User: The target is the Photosynthesis system II assembly factor Ycf48/Hcf136-like domain-containing protein from Poribacteria bacterium.

Target sequence: MRSREGETWHALTDTDGCPLLMDQIATDGSTFYGVCASGVYQVDNRTNTWKQIAPEIPYTVTSLAVDRNTLYVGTKHNGIFRFQRNN

Starting antibody Fv, numbered sequentially along each chain: VH: QVQLQQPGAELVKPGASVKLSCKASGYTFTDKVMNWVKQRPGQGLEWIGNVLPGNGQTNYNEKFKNKATLTVDTSSSTAYMQLSSLTSDDSAFYYCVRGLTRKRTYWGQGTLVTVSA VL: EIVMTQAAPSVPVTPGESVSISCRSSKSLLDSNGITYLNWFLQRPGQSPQLLIYRASNRASGVPDRFSGSGSETAFTLRTSRVEAEDVGVYYCMQYDEGPETFGSGTKLELK

Modelled complex:
Amino acid sequence: MRSREGETWHALTDTDGCPLLMDQIATDGSTFYGVCASGVYQVDNRTNTWKQIAPEIPYTVTSLAVDRNTLYVGTKHNGIFRFQRNN
Amino acid sequence: QVQLQQPGAELVKPGASVKLSCKASGYTFTDKVMNWVKQRPGQGLEWIGNVLPGNGQTNYNEKFKNKATLTVDTSSSTAYMQLSSLTSDDSAFYYCVRGLTRKRTYWGQGTLVTVSA
Amino acid sequence: EIVMTQAAPSVPVTPGESVSISCRSSKSLLDSNGITYLNWFLQRPGQSPQLLIYRASNRASGVPDRFSGSGSETAFTLRTSRVEAEDVGVYYCMQYDEGPETFGSGTKLELK
């Protein structure tokens, strides 16, 4: 996912400046969440970067959903992983 | 540098339990899944299960679901596996492994569990 | 559960030979995304296993280019050219397409 900064779009990166491409993206209305092979991430709007908020998922991810304080990550064969968001 | 430190050996009696430790260093412990693998001496490898350190969620090989319990202590960056109701079939090397299904994999040196009367 | 078969329990070699090790799965390991969920590990005598090849054909970091992996779906081959003494050990394939993760029984590469 890319953020808009003025009239230009920039690829979002991790905190080391490496581009991250998400397999699934979701929103809670105020920010974006993504999941890829290396973990579960949230956009840091101040820096326009992906900040890791949950560990890697050891299985093939098929879905990502957000419900209030809980992130749900669905997998092909291994059910759903749930992560609580800290305040 | 990533390291996984395991004790070298545990000698236990049949019917007892043992709790094996795997102390991780050189990375953010809560970012990566920890796997456990069994290897009987001179034999092949069996996946036991894994644990997600951030929330403690586990996934077990059904073969080990009533034998092994995987936990973590994030304050000490340590993963644990408790083996219960030990029998001679449990005598083996037990490895903790980070990144078993990834392009970079790190294995502990293994703990040899010997179940002897 | 997906069964992994390594038909040869051992392969005797002379240093400098090329050798291939086979692995078969009971089910296709190829995903609709074109990813093949197969890794190869080497366990040298007295050591923990180490990753050689991930996703069937990619060498892990630090692995010499004399090692290569090939195959698709259910049939896989690990090849090492110009075998060296440090290549002695047991080679395991492992699938991770569908849990539980399962290993082949291993193929021991040993000097004649």

All structures and outcomes here are computed predictions, and none is a measurement.

What does the first step, heavy Leu52Phe/Asn59Asp, do?

Reply: Predicted binding is weaker, so the start remains the running best. In CDR-H2, Leu52 rests against target Pro55, Pro58, Phe81 and Phe83, while Asn59 lies on target Tyr59 and Phe81. The variant has no reliable pose to inspect. A rigid ring may crowd this nonpolar patch, or a charge may be unwelcome beside it.

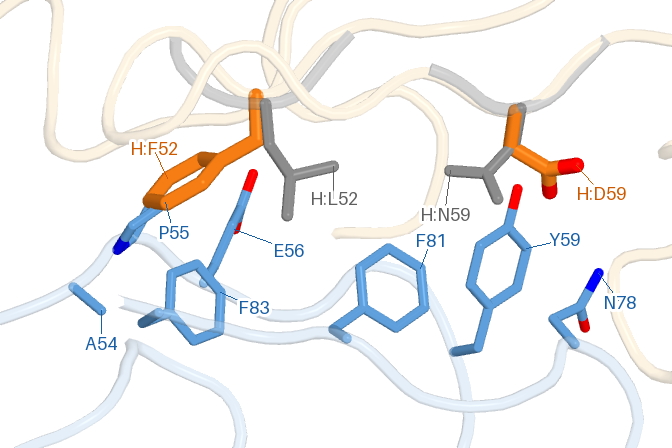
Heavy Leu52Phe/Asn59Asp is laid onto the earlier pose near target Pro55, Tyr59, Phe81 and Phe83, with old side chains gray, new ones orange and target residues blue. Each close-up shows one of several predicted models, with close polar atoms joined by dashes; the text goes by what most predictions agree on, which may be fewer bonds.

User: And light Asn33Lys/Tyr37Asn?

Reply: That gives a large predicted gain and becomes the running best. In CDR-L1, Asn33 has no lasting contact, whereas Lys33 reaches target Asp23 and forms a salt bridge. Asn37 gives up the tyrosine's hydrogen bond to target Thr60 and only grazes it. The new charge pair is a plausible cause, though the edits are not tested apart.

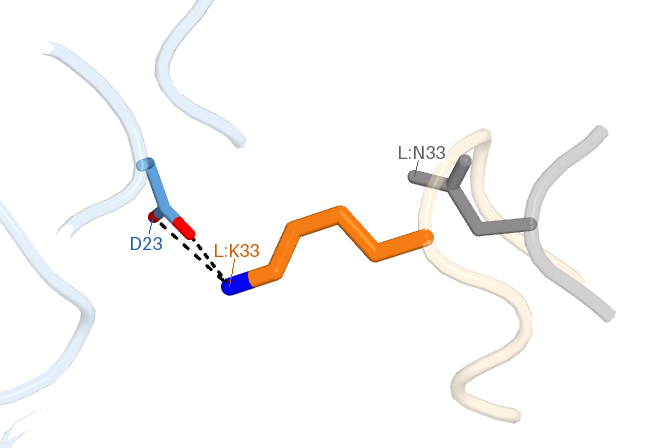
Light Asn33Lys is shown with target Asp23.

User: What about heavy Asp31Asn/Arg102Lys?

Reply: The result is a predicted loss. In CDR-H1, Asn31 keeps the aspartate's contacts and adds a hydrogen bond to target Gln52. In CDR-H3, Arg102 forms salt bridges with target Asp14 and Glu56. Lys102 loses them, although it hydrogen-bonds to the backbone of target Ala37 and Ile57. The missing charge pairs may outweigh the additions.

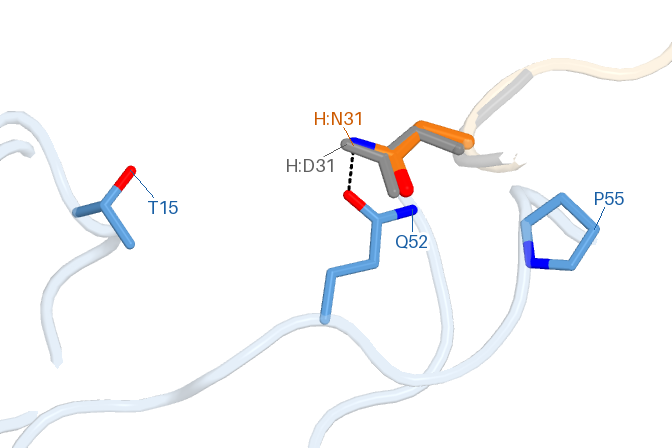
Heavy Asp31Asn is shown with target Thr15, Gln52 and Pro55.

User: How does heavy Arg102Lys/Arg104Ser fare?

Reply: Predicted binding is much weaker. Lys102 again lacks the arginine's salt bridges, and Ser104 no longer reaches target Asp16, which Arg104 lies against. Heavy Lys32 also loses its salt bridge to that aspartate. Removing positive charge beside such an acidic stretch is probably costly.

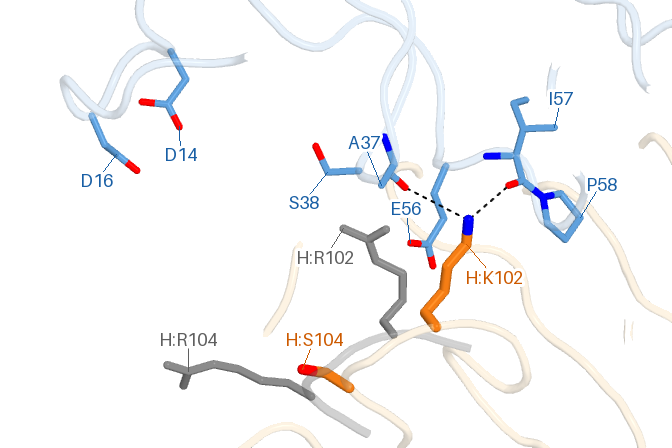
Heavy Arg102Lys/Arg104Ser is shown with target Asp14, Asp16, Ala37 and Glu56.

User: What happens with heavy Asn50Met/Gln57Ile/Lys103His?

Reply: Together they bring a predicted loss. Asn50 only brushes target Pro58 and Tyr59, while Met50 meets target Phe81, which Ile57 touches just as Gln57 does. His103 keeps the lysine's contact with target Cys18 and adds a hydrogen bond to the backbone of target Asp16. Heavy Pro53 and Asn55, however, come away from target Pro55 and Phe83. The contacts single out no culprit.

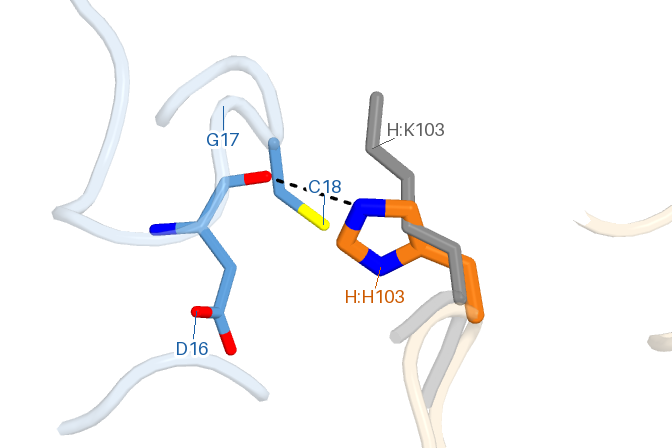
Heavy Lys103His is shown with target Asp16, Gly17 and Cys18.

User: And heavy Gln57Val alone?

Reply: It weakens predicted binding. Valine still touches target Phe81, but heavy Pro53 leaves target Pro55, as it does in the Ile57 variant. A residue that branches close to the backbone may seat CDR-H2 less well than flexible, polar glutamine.

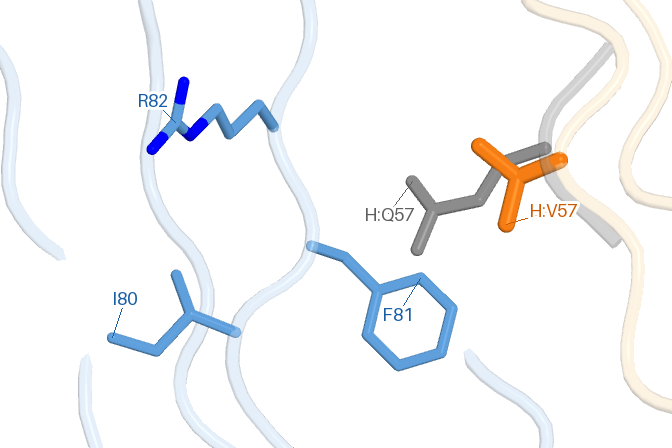
Heavy Gln57Val is shown with target Ile80, Phe81 and Arg82.

User: What of heavy Leu52Ile with light Arg55Lys?

Reply: This pair is a predicted loss. Ile52 keeps target Pro55, Phe81 and Phe83 but misses Pro58, and heavy Pro53 again loses its contact. Light position 55, in CDR-L2, has no lasting contact with either side chain. Isoleucine's shape may fit the nonpolar patch less well, though the light edit could contribute.

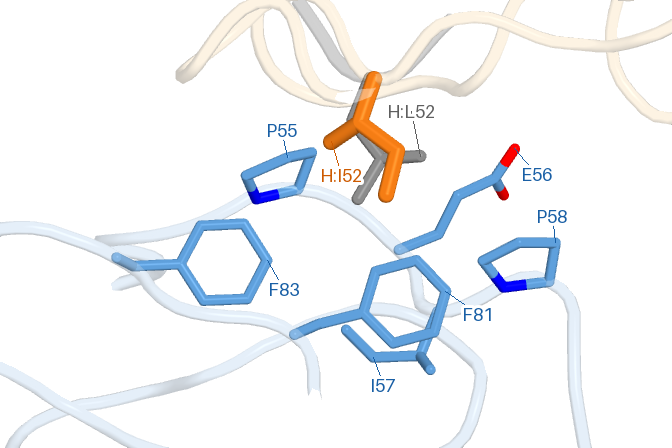
Heavy Leu52Ile is shown with target Pro55, Pro58, Phe81 and Phe83.

User: Next is heavy Val33Asp with light Gly99Leu.

Reply: The predicted loss is large, and the antibody adopts a different pose. Val33 lies on target Glu56 and Pro58, with a backbone hydrogen bond to Glu56. Asp33 bonds to target Gln52 instead and sits near the like charge of Glu56. In CDR-L3, Gly99 skims target Tyr59 and Asn78, whereas Leu99 lands on Glu56 and Pro58. Repulsion, added bulk or both could drive the rearrangement.

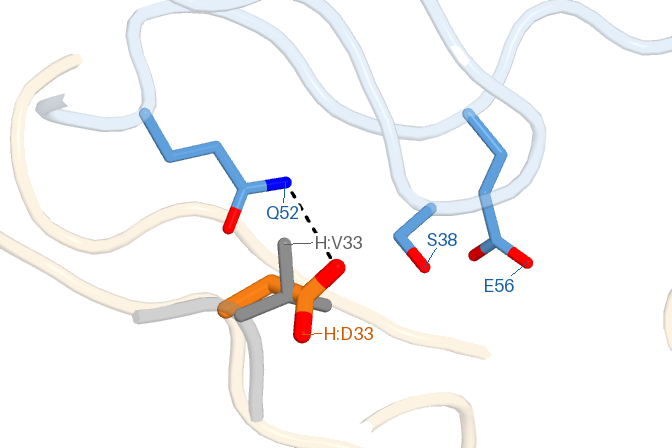
Heavy Val33Asp is shown with target Ser38, Gln52 and Glu56, with the old binder laid onto the new pose.

User: How about heavy Asn55Ile/Arg104Phe with light Asp97Glu?

Reply: Predicted binding becomes far weaker. Ile55 stays on target Phe83 but cannot make the asparagine's hydrogen bond to the backbone of target Arg82. Phe104 loses target Asp16, and heavy Asp31 and Val33 lose backbone bonds to target Glu56. Glu97 forms a salt bridge with target Lys76, where Asp97 only grazes target His77, but that apparently cannot compensate.

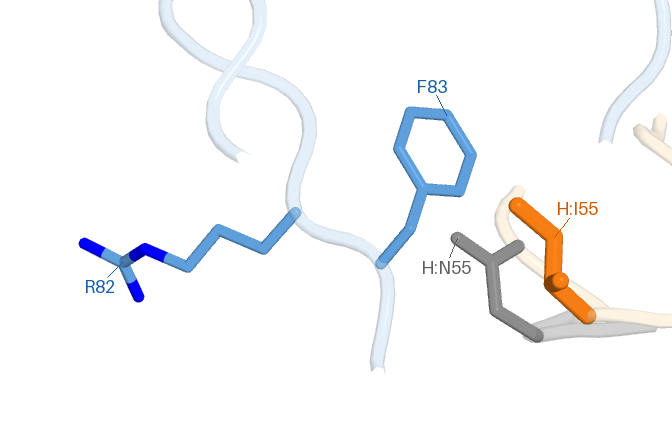
Heavy Asn55Ile is shown with target Arg82 and Phe83.

User: What does heavy Arg102Lys do by itself?

Reply: Alone, it gives a predicted loss. The salt bridges to target Asp14 and Glu56 disappear, along with the packing on target Ala37 and Ser38. Arginine's broad, flat tip probably spans this site better than lysine's single amino group. The loss is smaller than when Arg104Ser accompanies it, which suggests heavy Arg104 matters too.

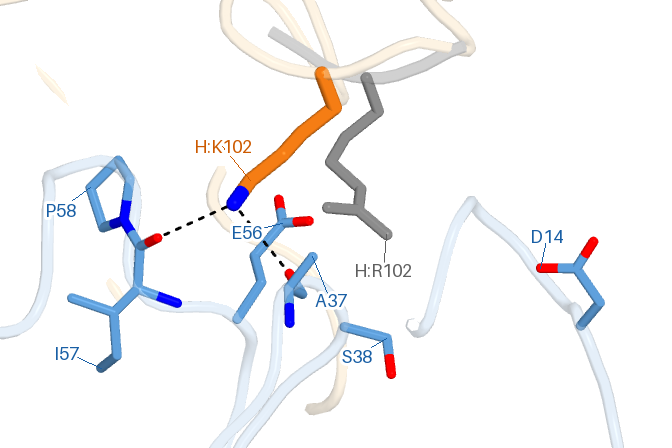
Heavy Arg102Lys is shown with target Asp14, Ala37, Ser38, Glu56 and Ile57.

User: And heavy Lys32Arg?

Reply: Predicted binding is weaker. Arg32 preserves the lysine's hydrogen bond to target Thr15 and salt bridge to Asp16, and adds a salt bridge to target Asp14. Meanwhile heavy Arg102 loses its bridge to target Glu56, and heavy Asn59 leaves target Tyr59. The bulkier cation may disturb its neighbors more than it helps.

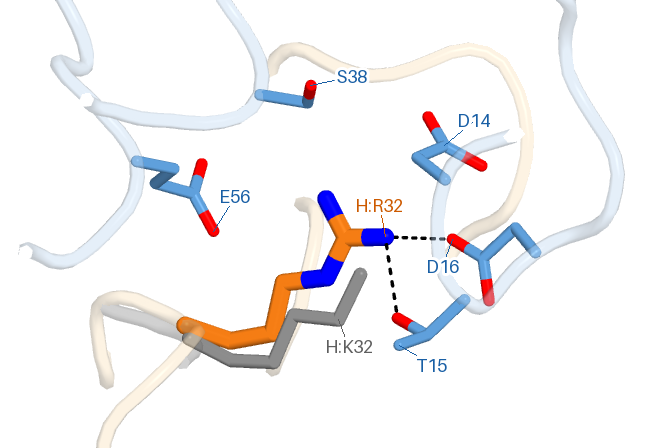
Heavy Lys32Arg is shown with target Asp14, Thr15, Asp16 and Glu56.

User: What comes of light Lys33Arg/Gly99Glu?

Reply: A large predicted loss follows, with no dependable pose. Arginine could in principle keep the salt bridge from Lys33 to target Asp23. Glutamate puts bulk and charge where glycine sits beside target Tyr59 and Asn78, so it seems the likelier problem, but no new contacts are available to confirm that.

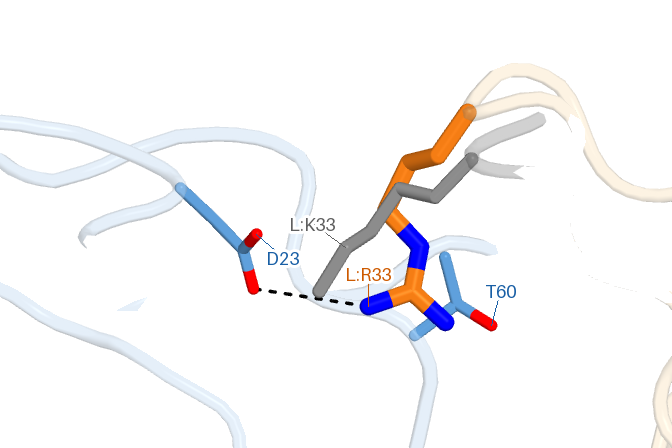
Light Lys33Arg is shown with target Asp23 and Thr60.

User: And light Gly99His on its own?

Reply: It makes predicted binding much weaker. His99 touches more than glycine does, lying against target Tyr59 and Asn78 and hydrogen-bonding to the backbone of His77 and Asn78. Across the interface, though, heavy Asp31 lets go of target Gln52. CDR-L3 may need glycine's small size or flexibility for both chains to sit well.

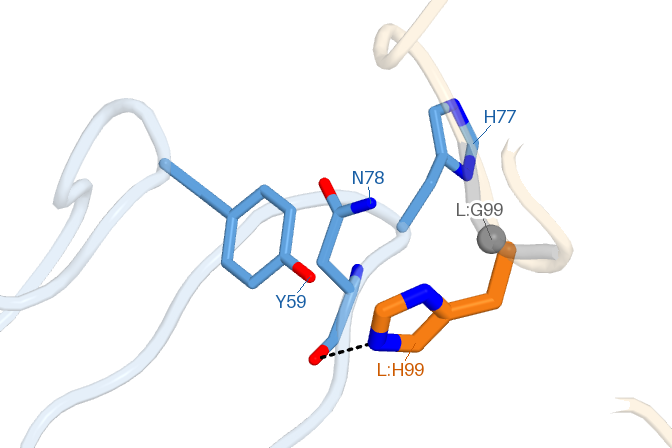
Light Gly99His is shown with target Tyr59, His77 and Asn78, with the old binder laid onto the new pose.

User: What about heavy Lys32Ser?

Reply: Predicted binding is stronger, and this becomes the running best. Serine gives up the lysine's bonds to target Thr15 and Asp16 and hydrogen-bonds to target Glu56 instead. Light Asp31 and Asn37 also engage target Thr60, while heavy Val33 trades target Pro58 for Pro55. Given the arginine result, a small polar residue may let the loops settle better than a long cation does.

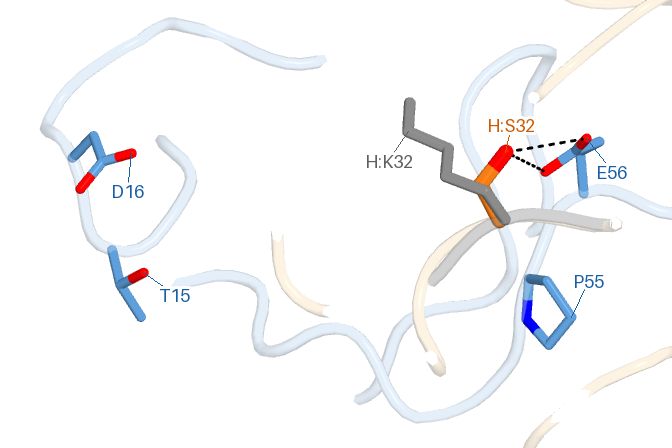
Heavy Lys32Ser is shown with target Thr15, Asp16, Pro55 and Glu56.

User: How does light Leu30Phe/Arg55Asp/Gly99Asp turn out?

Reply: It produces a large predicted loss and a shifted pose. Phe30 loses the leucine's faint contact with target Lys76. Arg55 now has a salt bridge to target Asp23, which Asp55 cannot keep. Asp99 rests on target Tyr59 but lacks the glycine's backbone hydrogen bond to target Asn78. Both the charge reversal and the replacement of glycine are plausible causes.

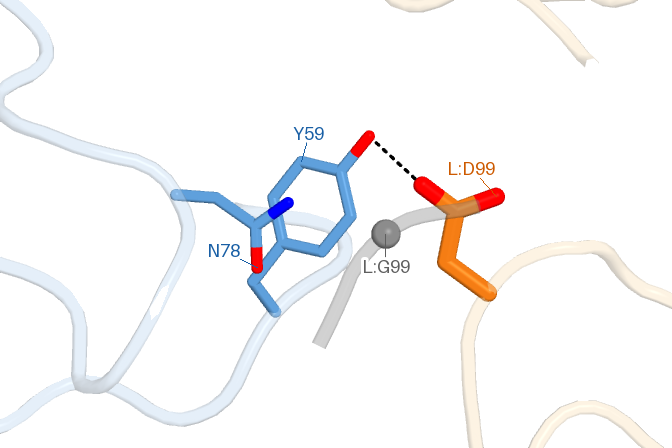
Light Gly99Asp is shown with target Tyr59 and Asn78.

User: And heavy Thr101Ile?

Reply: The outcome is a predicted loss. Thr101 in CDR-H3 makes only slight contact with target Glu56 and Pro58. Isoleucine presses against both, while light Glu101 loses its packing on target Tyr59. A larger nonpolar group without threonine's hydroxyl may suit this partly polar spot poorly.

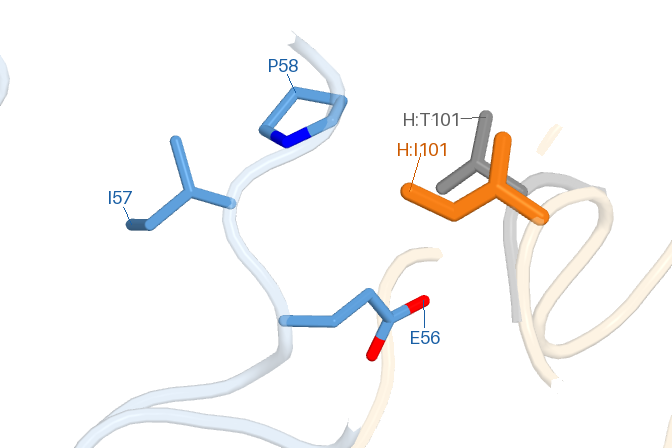
Heavy Thr101Ile is shown with target Glu56, Ile57 and Pro58.

User: What happens with heavy Leu52Met/Asn55Tyr and light Tyr96Trp?

Reply: They yield a predicted gain and become the running best. Met52 keeps the leucine's contacts with target Pro55, Phe81 and Phe83 and adds Ile57. Asn55 by now only skims target Arg82 and Phe83, whereas Tyr55 covers target Ile53, Ala54, Pro55 and Phe83 and hydrogen-bonds to the Ile53 backbone. In CDR-L3, Trp96 packs against target Tyr59, which Tyr96 merely brushes. Fuller coverage of nonpolar surface probably helps, even as heavy Arg102 loses its salt bridge to target Glu56, but no single edit can be credited.

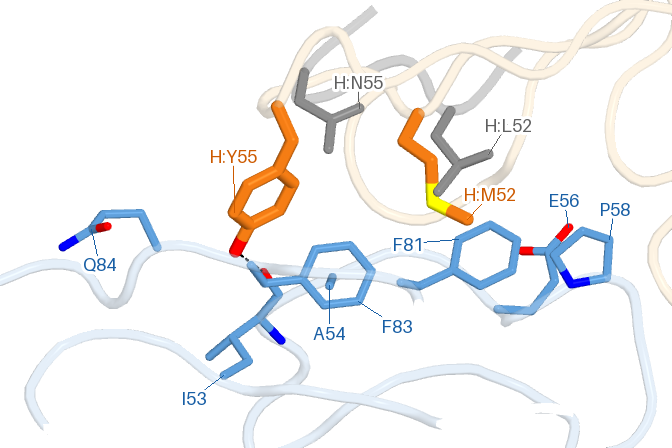
Heavy Leu52Met/Asn55Tyr is shown with target Ile53, Ala54, Phe81 and Phe83.

User: And heavy Asp31Arg/Thr101Ile/Arg102Lys?

Reply: Predicted binding is weaker. Arg31 holds target Gln52 much as aspartate does. Ile101 touches target Glu56 and Pro58 but drops the threonine's hydrogen bond to the Pro58 backbone. Lys102 gains a salt bridge to Glu56, yet trades the arginine's bonds to the backbone of target Ile57 and Tyr59 for one to Ser38. Those lost backbone bonds may matter, and Thr101Ile and Arg102Lys each give a predicted loss alone as well.

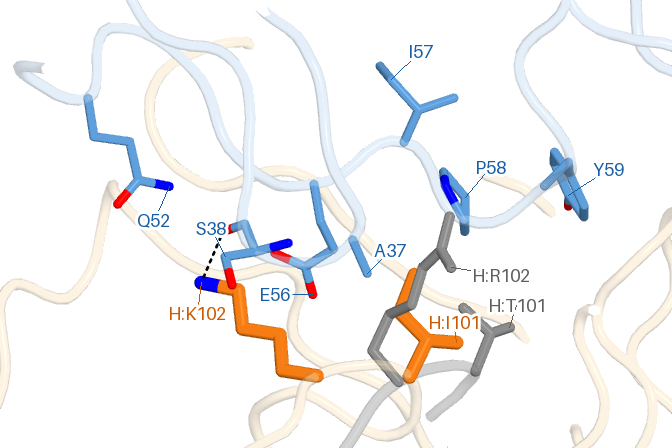
Heavy Arg102Lys/Thr101Ile is shown with target Ser38, Glu56, Ile57, Pro58 and Tyr59.

User: Which design is best overall, and what does this target want?

Reply: The best carries heavy Lys32Ser/Leu52Met/Asn55Tyr and light Asn33Lys/Tyr37Asn/Tyr96Trp. Its interface is confidently modelled, and predicted binding is far stronger than at the start.

Final sequence: VH: QVQLQQPGAELVKPGASVKLSCKASGYTFTDSVMNWVKQRPGQGLEWIGNVMPGYGQTNYNEKFKNKATLTVDTSSSTAYMQLSSLTSDDSAFYYCVRGLTRKRTYWGQGTLVTVSA VL: EIVMTQAAPSVPVTPGESVSISCRSSKSLLDSKGITNLNWFLQRPGQSPQLLIYRASNRASGVPDRFSGSGSETAFTLRTSRVEAEDVGVYYCMQWDEGPETFGSGTKLELK

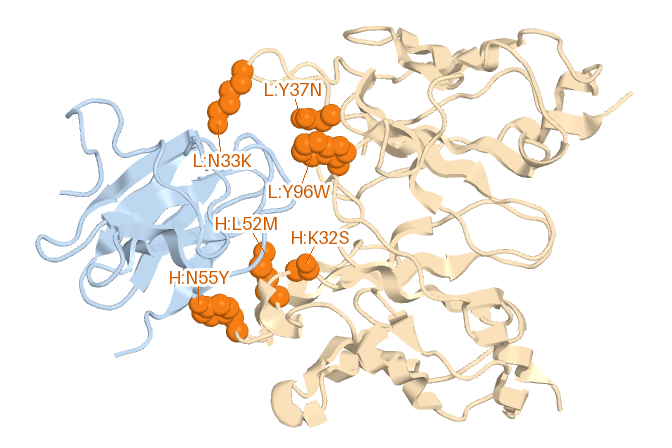
The whole final complex is shown with the target pale blue, the binder pale orange and side chains that differ from the start as orange spheres.

The predictions favor well-fitted cover for the target's nonpolar patch around Pro55, Ile57, Phe81 and Phe83. Flexible methionine at heavy 52 and aromatic tyrosine at heavy 55 provide it, with heavy Gln57 and Asn59 alongside on Phe81.

Along target Glu56 to Tyr59, they favor small polar residues at heavy 32 and 101, valine at heavy 33, and arginine at heavy 102 bonding to the target backbone. Heavy Asp31 holds target Gln52, and heavy Arg104 seems worth keeping near the acidic stretch around target Asp16.

On the light chain, they favor Lys33 opposite target Asp23, polar Asp31 and Asn37 at target Thr60, Trp96 on target Tyr59, and Asp97 opposite target Lys76. Gly99 stays close against target Asn78. Support for several of these choices comes only from combined edits or modelled contacts.

The predictions argue against any side chain tried at light 99, lysine at heavy 102, arginine at heavy 32, isoleucine at heavy 101 and valine at heavy 57. Less certainly, they disfavor acidic residues facing target Glu56 or Asp23. An extra local contact often comes with weaker predicted binding when contacts elsewhere give way.